Scientist: An aspartate sits in a loop of our target, a polymerase beta nucleotidyltransferase domain-containing protein, facing an antibody Fv.

The target sequence is: MKVQDYKFYNDLISQIVVEEVWLFGSRARNDNQDRADIDLAIVCHNATTKDWLKLQEIVDNADTLLKIDCIRLDELEDSSDLKLSIIREGVKLYERS

The starting Fv is: VH: QVQLQESGPGLVKPSQTLSLTCTVSGYSISRGLNVNWIRQHPGKGLEWIGYIAYSDRTLYNPSLKSRVTISRDTSKNQFSLKLSSVTAADTAVYYCARMNNYGLYWGQGTLVTVSS VL: DVVMTQSPLSLPVTLGQPASISCRSSQSLVSSFGSSRLEWFQQRPGQSPRLLIYGVSSRASGVPDRFSGSGSGTDFTLKISRVEAEDVGVYYCYQASEDTATFGQGTKLEIK

Computed backbone of the complex, before any changes:
Amino acid sequence: MKVQDYKFYNDLISQIVVEEVWLFGSRARNDNQDRADIDLAIVCHNATTKDWLKLQEIVDNADTLLKIDCIRLDELEDSSDLKLSIIREGVKLYERS
Amino acid sequence: QVQLQESGPGLVKPSQTLSLTCTVSGYSISRGLNVNWIRQHPGKGLEWIGYIAYSDRTLYNPSLKSRVTISRDTSKNQFSLKLSSVTAADTAVYYCARMNNYGLYWGQGTLVTVSS
Amino acid sequence: DVVMTQSPLSLPVTLGQPASISCRSSQSLVSSFGSSRLEWFQQRPGQSPRLLIYGVSSRASGVPDRFSGSGSGTDFTLKISRVEAEDVGVYYCYQASEDTATFGQGTKLEIK
Repeated sequence: MKVQDYKFYNDLISQIVVEEVWLFGSRARNDNQDRADIDLAIVCHNATTKDWLKLQEIVDNADTLLKIDCIRLDELEDSSDLKLSIIREGVKLYERS
Repeated sequence: QVQLQESGPGLVKPSQTLSLTCTVSGYSISRGLNVNWIRQHPGKGLEWIGYIAYSDRTLYNPSLKSRVTISRDTSKNQFSLKLSSVTAADTAVYYCARMNNYGLYWGQGTLVTVSS
Repeated sequence: DVVMTQSPLSLPVTLGQPASISCRSSQSLVSSFGSSRLEWFQQRPGQSPRLLIYGVSSRASGVPDRFSGSGSGTDFTLKISRVEAEDVGVYYCYQASEDTATFGQGTKLEIK
């Protein structure tokens, strides 16, 4: 079952502040420990603190037994190893047109 | 604070349907809440029964799938478990639990005894 | 079906000594989205279970650092560096997939 097949994904991308959603792996985190079964990164430059808390609630309540971790990609420094790895090796699931 | 509480009959006769309710307080399940049903036989370990998501997506333990139905009722803020054709082997403490976030909300459990 | 096998099933430990619990899965715990993660639950006498470890090695909120998890593939371990009286209870490993979830049989930890 793909991430796009879950209801939470549709709820997530329906939020107007969401510009992009990326799927990435533990390799991009550059550590030796798995944190979640699914790692998502969200681009949402105009999101307020309240908007971000809403996005986190949607992910936290995802309709799956799997654990999902979610980070805010636009708040990472452009030079950060994590951001560069996500952009280079991740899969962009969504981009607002 | 989110709280879950199981309720139902403590005694069920063999061949009948066991029916339990998980009542949620402190959170509207229509906002998004997923629940697992888990049971624990007397003096034994935990057994996962199944799961229902806020999307109504359900998953069941393959060993119980033919006899189990999990549902929700948003107007009552409740989840339900039905287990058909029960035998003494279904005697257990039954729990409803939210297990998918870093906060953990288990009900206190309710003992169901299957006996003539 | 994924079978989770714990060893030992009964674990008497002297207060202050280390304890180690093994969990073996019948299949790799890797999901279609990436690495699957194994969890550990603790159930104290008369209480509902609580989450101890998620993602193989991450401690849940409020769990003391004397608890640690490790492992990969099909073999996983929960360790308690120094057992305290409050650690008495039953410990379960747990896996979840896209389709099912499974608990191990449980390991009863007792102070001897």

Colleague: That is Asp63, which meets CDR-H2. Numbering runs sequentially along each chain; H: and L: mark the antibody's heavy and light chains, and target residues have no prefix. Every structure, gain, loss and tie here is a computed estimate, not a measurement.

Scientist: Would H:Tyr54→Phe be a predicted gain or loss for binding?

Colleague: A large loss. This CDR-H2 tyrosine rests against Lys7, Asn61 and Asp63 and hydrogen-bonds to Asp11 and the Phe8 backbone. The mutant cannot be placed reliably. Phenylalanine lacks only the hydroxyl, so that group probably anchors the ring.

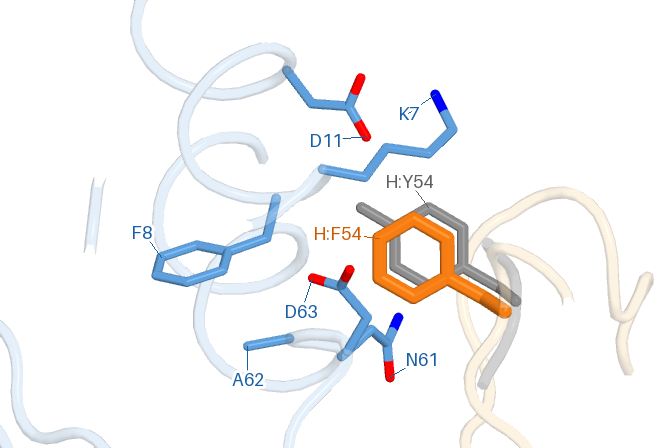
H:Tyr54→Phe near Lys7, Phe8, Asp11 and Asp63, with the old side chain gray, the new one orange and target residues blue. These views use one predicted model apiece and draw its polar contacts as dashes; the text goes by what most predictions agree on, which may be fewer bonds.

Scientist: Tell me whether H:Tyr51→Thr/H:Ser55→Glu gains or loses predicted affinity.

Colleague: It loses heavily, and its pose is uncertain. H:Tyr51 lies against Thr64 and Leu65 and bonds to the Thr64 backbone, while H:Ser55 hydrogen-bonds to Asp63. Threonine may fall short and glutamate may repel Asp63, but this mutant cannot separate those effects.

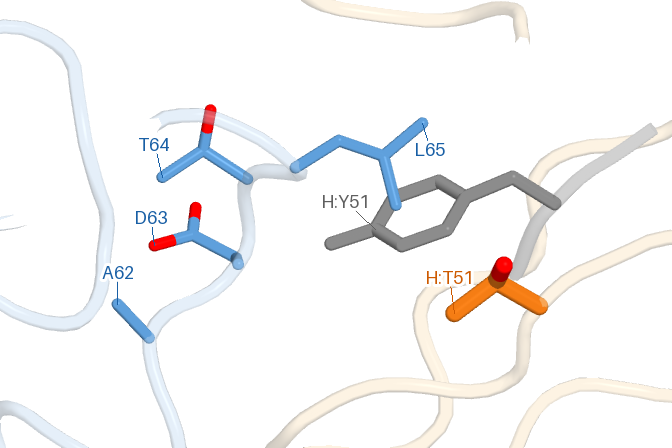
H:Tyr51→Thr beside Asp63, Thr64 and Leu65.

Scientist: If we make H:Arg57→Gln, do we lose modelled affinity?

Colleague: Yes, it falls. This CDR-H2 arginine hydrogen-bonds to the Asp63 backbone, whereas glutamine only grazes that residue. The bond from H:Met99 to Lys67 and the contact of L:Phe33 with Lys2 also disappear. Arginine's reach and charge seem useful here.

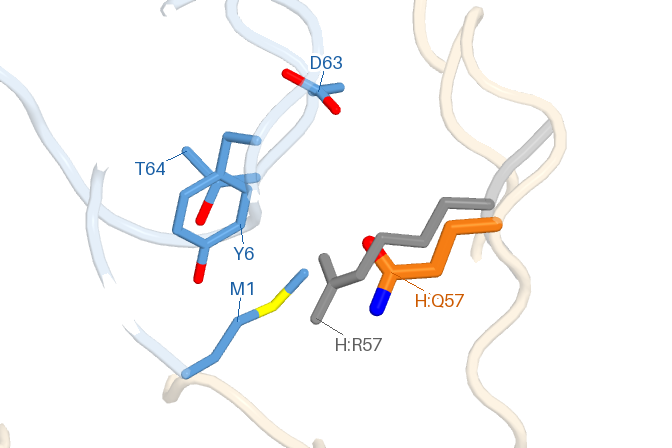
H:Arg57→Gln near Tyr6, Asp63 and Thr64.

Scientist: Would H:Asn100→Gln, in CDR-H3, be a computed gain or loss?

Colleague: Neither. Asparagine merely brushes the target, while the longer glutamine bonds to the Ala62 backbone. H:Tyr102 also gains a bond to Asp69, but H:Arg98 trades its salt bridge with Asp60 for a backbone bond. The changes may cancel, and we keep the starting design.

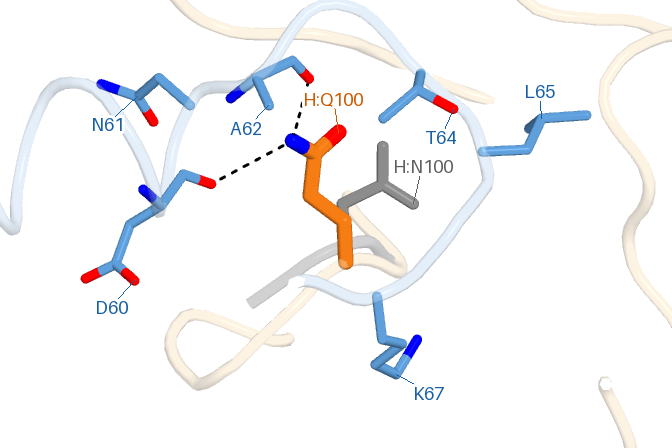
H:Asn100→Gln near Asp60, Ala62 and Lys67.

Scientist: Tell me how H:Leu59→Thr/H:Asn101→Trp fares in the predictions.

Colleague: It loses a great deal of affinity and has no dependable pose. H:Leu59 leans on Leu65, and H:Asn101 sits at the edge of Asp60 and Lys67. Lost hydrophobic contact or crowding by tryptophan could each be responsible.

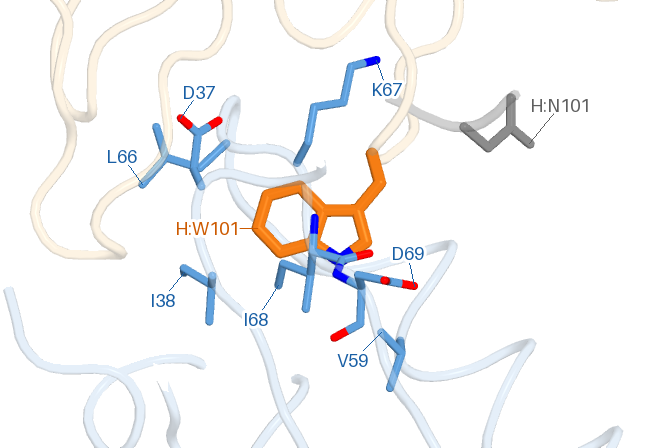
H:Asn101→Trp near Lys67, Ile68 and Asp69.

Scientist: If we make H:Ser55→Asn, do we lose predicted affinity?

Colleague: Yes, sharply, and the binding mode becomes unclear. Serine tucks against Lys7 and Asp63 while bonding to the aspartate. Asparagine can donate hydrogen bonds too, so I suspect there is little room, which would also disfavor glutamate.

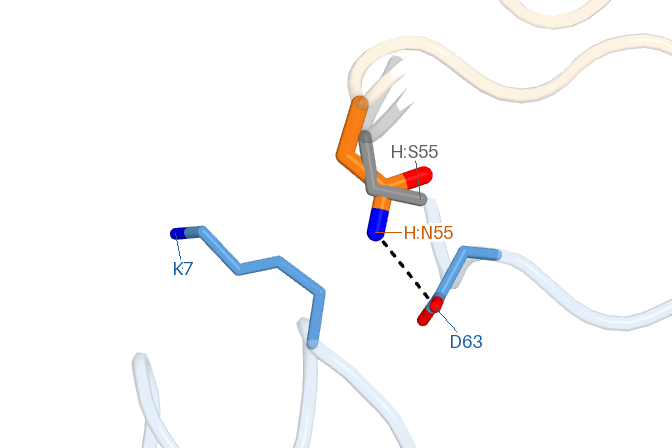
H:Ser55→Asn beside Lys7 and Asp63.

Scientist: Would L:Ala96→Ser be a modelled gain or loss?

Colleague: A loss. This CDR-L3 alanine only skims Leu65 and Leu66, and the mutant has no reliable placement. A hydroxyl may suit those greasy neighbors poorly, though such faint contacts explain little.

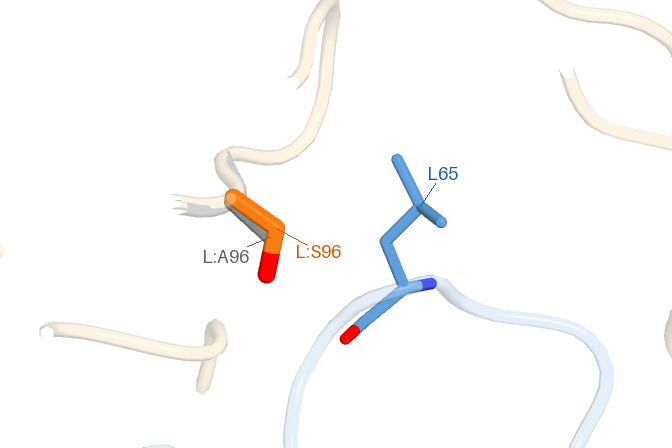
L:Ala96→Ser near Leu65.

Scientist: Tell me whether H:Tyr54→Leu gains or loses computed affinity.

Colleague: It loses by a wide margin, again without a trustworthy pose. Like phenylalanine, leucine has no side-chain group to bond with Asp11 or the Phe8 backbone. Hydrophobic bulk alone appears insufficient.

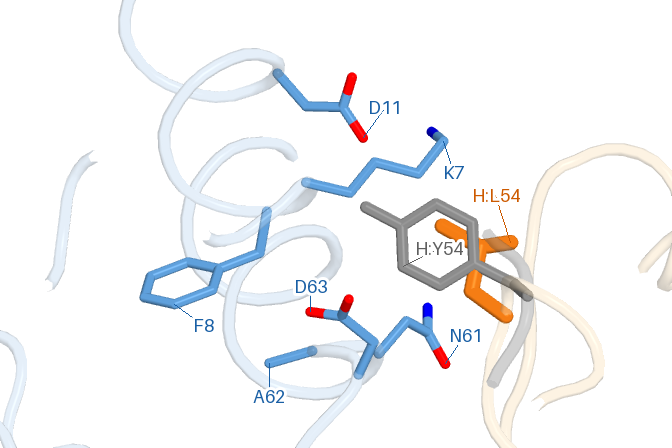
H:Tyr54→Leu near Lys7, Phe8 and Asp11.

Scientist: If we make H:Tyr51→Thr/H:Asn100→Gln, is affinity expected to fall?

Colleague: Yes, steeply, and the complex is poorly defined. The glutamine alone is neutral, so suspicion falls on the threonine, which probably cannot reproduce tyrosine's contacts with Thr64 and Leu65.

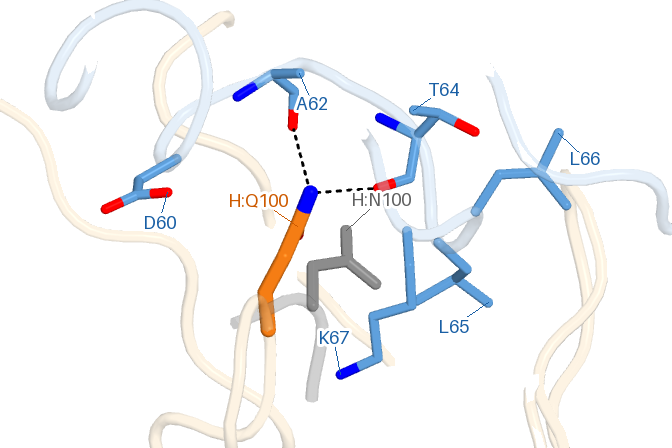
H:Asn100→Gln near Asp60, Ala62 and Thr64.

Scientist: Would H:Arg57→Trp be a predicted gain or loss?

Colleague: A large loss, with no convincing pose. A rigid, uncharged indole is probably a poor substitute for a flexible arginine reaching the Asp63 backbone.

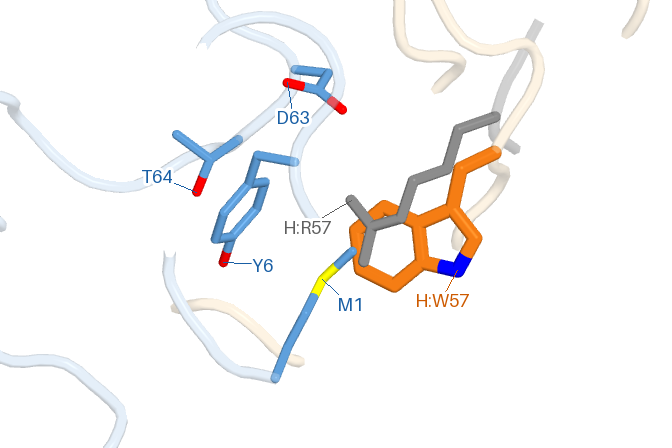
H:Arg57→Trp near Met1, Tyr6 and Asp63.

Scientist: Tell me whether H:Gly32→Tyr, in CDR-H1, gains or loses modelled affinity.

Colleague: It gains. Glycine offers just a backbone bond to Asn61, whereas tyrosine lies against Asp11, Lys54, Glu57, Ile58 and Asn61, apparently covering unused helix surface. H:Met99 now touches Leu65, and H:Asn101 makes a backbone bond with Asp60. That seems to outweigh losing the bonds from H:Tyr27 and H:Arg98 to Asn61, and the latter's salt bridge with Asp60. This becomes the best design so far, and we build on it.

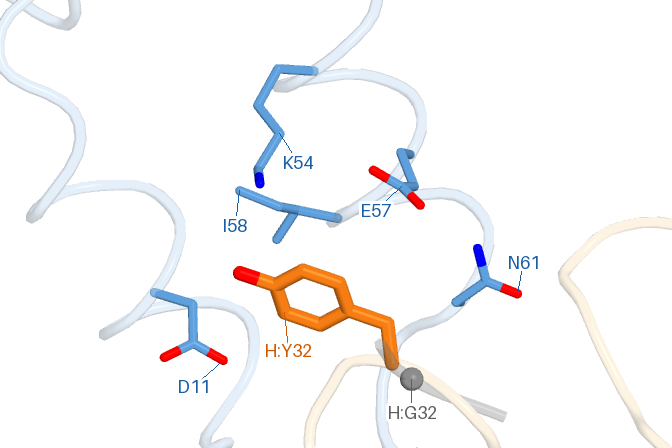
H:Gly32→Tyr beside Lys54, Glu57, Ile58 and Asn61.

Scientist: If we make H:Asn100→Ser, do we lose computed affinity?

Colleague: Yes, it falls. Both residues make only glancing contact with Asp60 and Asn61, so the contacts do not explain the drop.

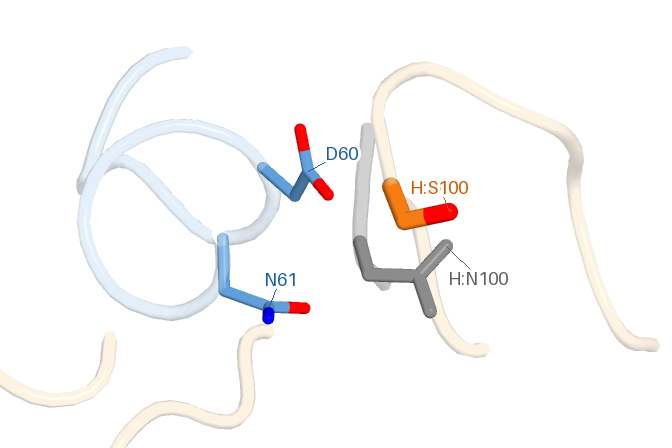
H:Asn100→Ser near Asp60 and Asn61.

Scientist: Would L:Ser32→Glu, in CDR-L1, be a predicted gain or loss?

Colleague: A loss. Neither side chain holds a steady contact with the target. Repulsion from nearby Asp31 and Asp39 is possible, but that is a guess.

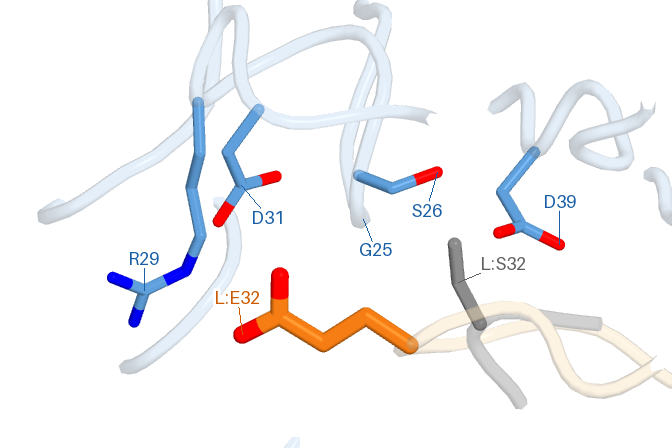
L:Ser32→Glu near Arg29, Asp31 and Asp39.

Scientist: Tell me whether H:Met99→Gln, in CDR-H3, gains or loses predicted affinity.

Colleague: It gains. Glutamine keeps methionine's contact with Leu65 and adds a hydrogen bond to the Thr64 backbone, so similar length with a polar tip seems to suit this loop. H:Asn101 gains another bond to Asp60, H:Arg57 meets Tyr6 and the L:Ser28 backbone bonds to Arg35, although H:Tyr27 lets go of Glu57. We carry it forward with H:Tyr32.

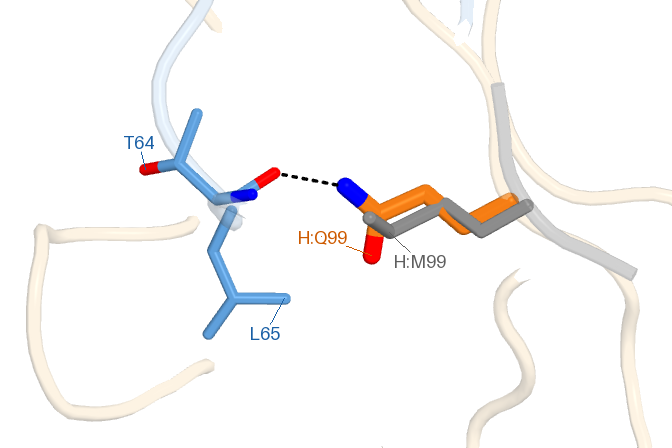
H:Met99→Gln beside Thr64 and Leu65.

Scientist: If we make H:Arg57→Ser, do we lose modelled affinity?

Colleague: Yes, it drops. Arginine now lies against Met1 and Tyr6 besides bonding to the Asp63 backbone. Serine keeps none of this, presumably being too short, and H:Tyr32 slips off Ile58.

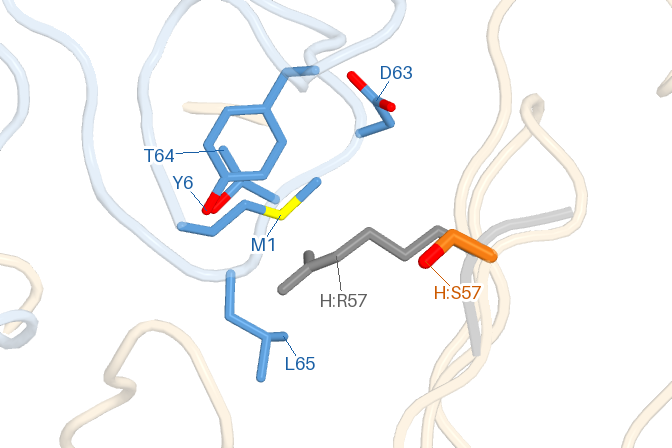
H:Arg57→Ser near Met1, Tyr6 and Asp63.

Scientist: Would L:Leu29→Phe/L:Asp99→Asn be a computed gain or loss?

Colleague: A gain. In CDR-L3, L:Asp99 sits near the like-charged Asp34, while the neutral asparagine just brushes Leu65. In CDR-L1, L:Leu29 touches Arg35, but phenylalanine has no lasting target contact, and L:Ser97 also leaves Arg35. Relief of charge repulsion is plausible, though neither replacement is tested alone. Both join the best design so far.

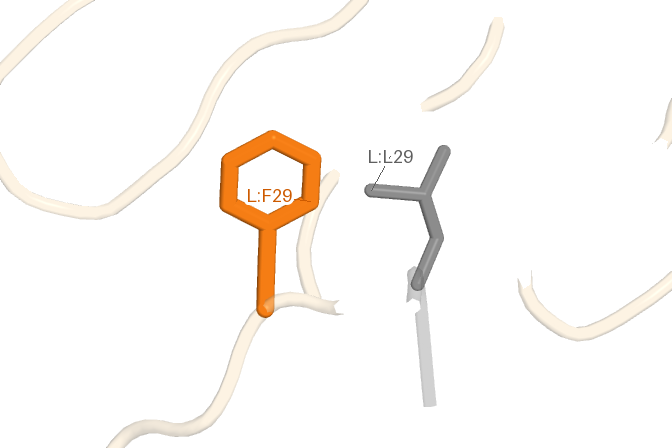
L:Leu29→Phe, with no target residue close enough to be drawn.

Scientist: Tell me whether H:Arg31→Lys/L:Ser32→Leu gains or loses expected affinity.

Colleague: Neither; it is about unchanged. In CDR-H1, lysine gives up arginine's salt bridge with Glu57. Leucine swaps the bond L:Ser32 now makes to the Met1 backbone for contact with Phe24 and Asp39, and CDR-L3 picks up contacts with Arg35 and Leu65. These may offset each other, and the pair is left out.

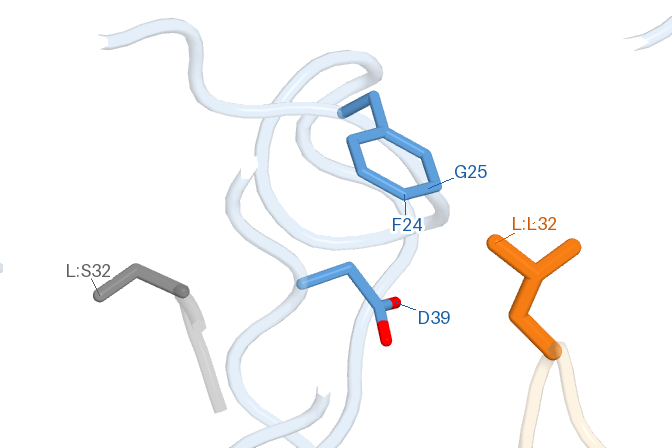
L:Ser32→Leu beside Phe24, Gly25 and Asp39.

Scientist: If we make L:Thr100→Trp, do we lose predicted affinity?

Colleague: No, it holds about level. Either CDR-L3 residue hardly reaches Leu65, so the extra bulk seems to find little use, although L:Ser35 gains contact with Lys67. Threonine stays.

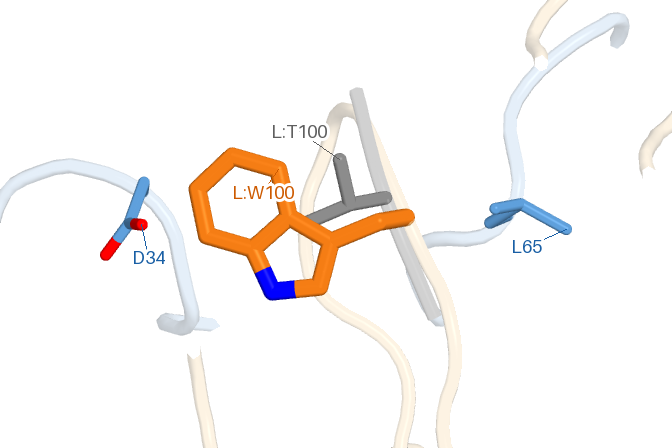
L:Thr100→Trp near Asp34 and Leu65.

Scientist: Which design is best overall?

Colleague: The one carrying H:Gly32→Tyr/H:Met99→Gln/L:Leu29→Phe/L:Asp99→Asn. It is predicted to bind far better than the start, with a confidently modelled interface.

Its sequence is: VH: QVQLQESGPGLVKPSQTLSLTCTVSGYSISRYLNVNWIRQHPGKGLEWIGYIAYSDRTLYNPSLKSRVTISRDTSKNQFSLKLSSVTAADTAVYYCARQNNYGLYWGQGTLVTVSS VL: DVVMTQSPLSLPVTLGQPASISCRSSQSFVSSFGSSRLEWFQQRPGQSPRLLIYGVSSRASGVPDRFSGSGSGTDFTLKISRVEAEDVGVYYCYQASENTATFGQGTKLEIK

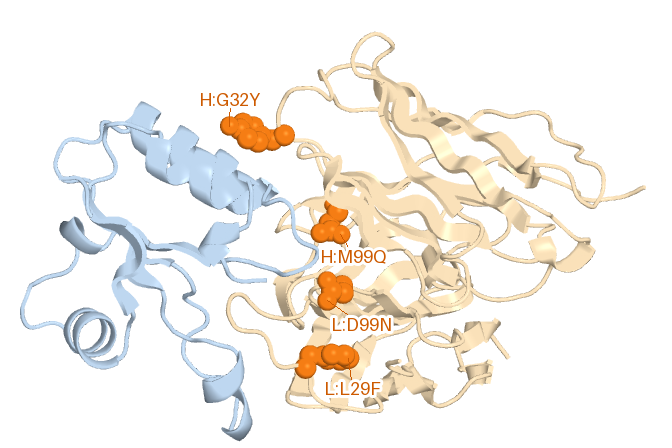
The final complex, with the target pale blue, the antibody pale orange and side chains that differ from the start as orange spheres.

Scientist: What does this target want from a binder?

Colleague: The predictions favor hydrogen bonds to the loop around Asp63, especially its backbone, with close packing alongside. In CDR-H2, that means tyrosine at H:54 with its hydroxyl, a small serine at H:55, a long arginine at H:57 and probably tyrosine at H:51. They also favor a tyrosine at H:32 covering the helix at Glu57, Ile58 and Asn61, and a glutamine at H:99 serving both Thr64 and Leu65. In the final model, H:Asn34 bonds to the Asn61 and Ala62 backbone, H:Asn101 and H:Tyr102 hold Asp60, and L:Phe33 lies against Val3, Tyr6, Phe8 and Ile68.

They disfavor purely hydrophobic residues at H:54, enlarging H:55, replacing H:Arg57, and serine at H:100 or L:96. More tentatively, they argue against acidic side chains at L:32 and L:99, near the target's own aspartates.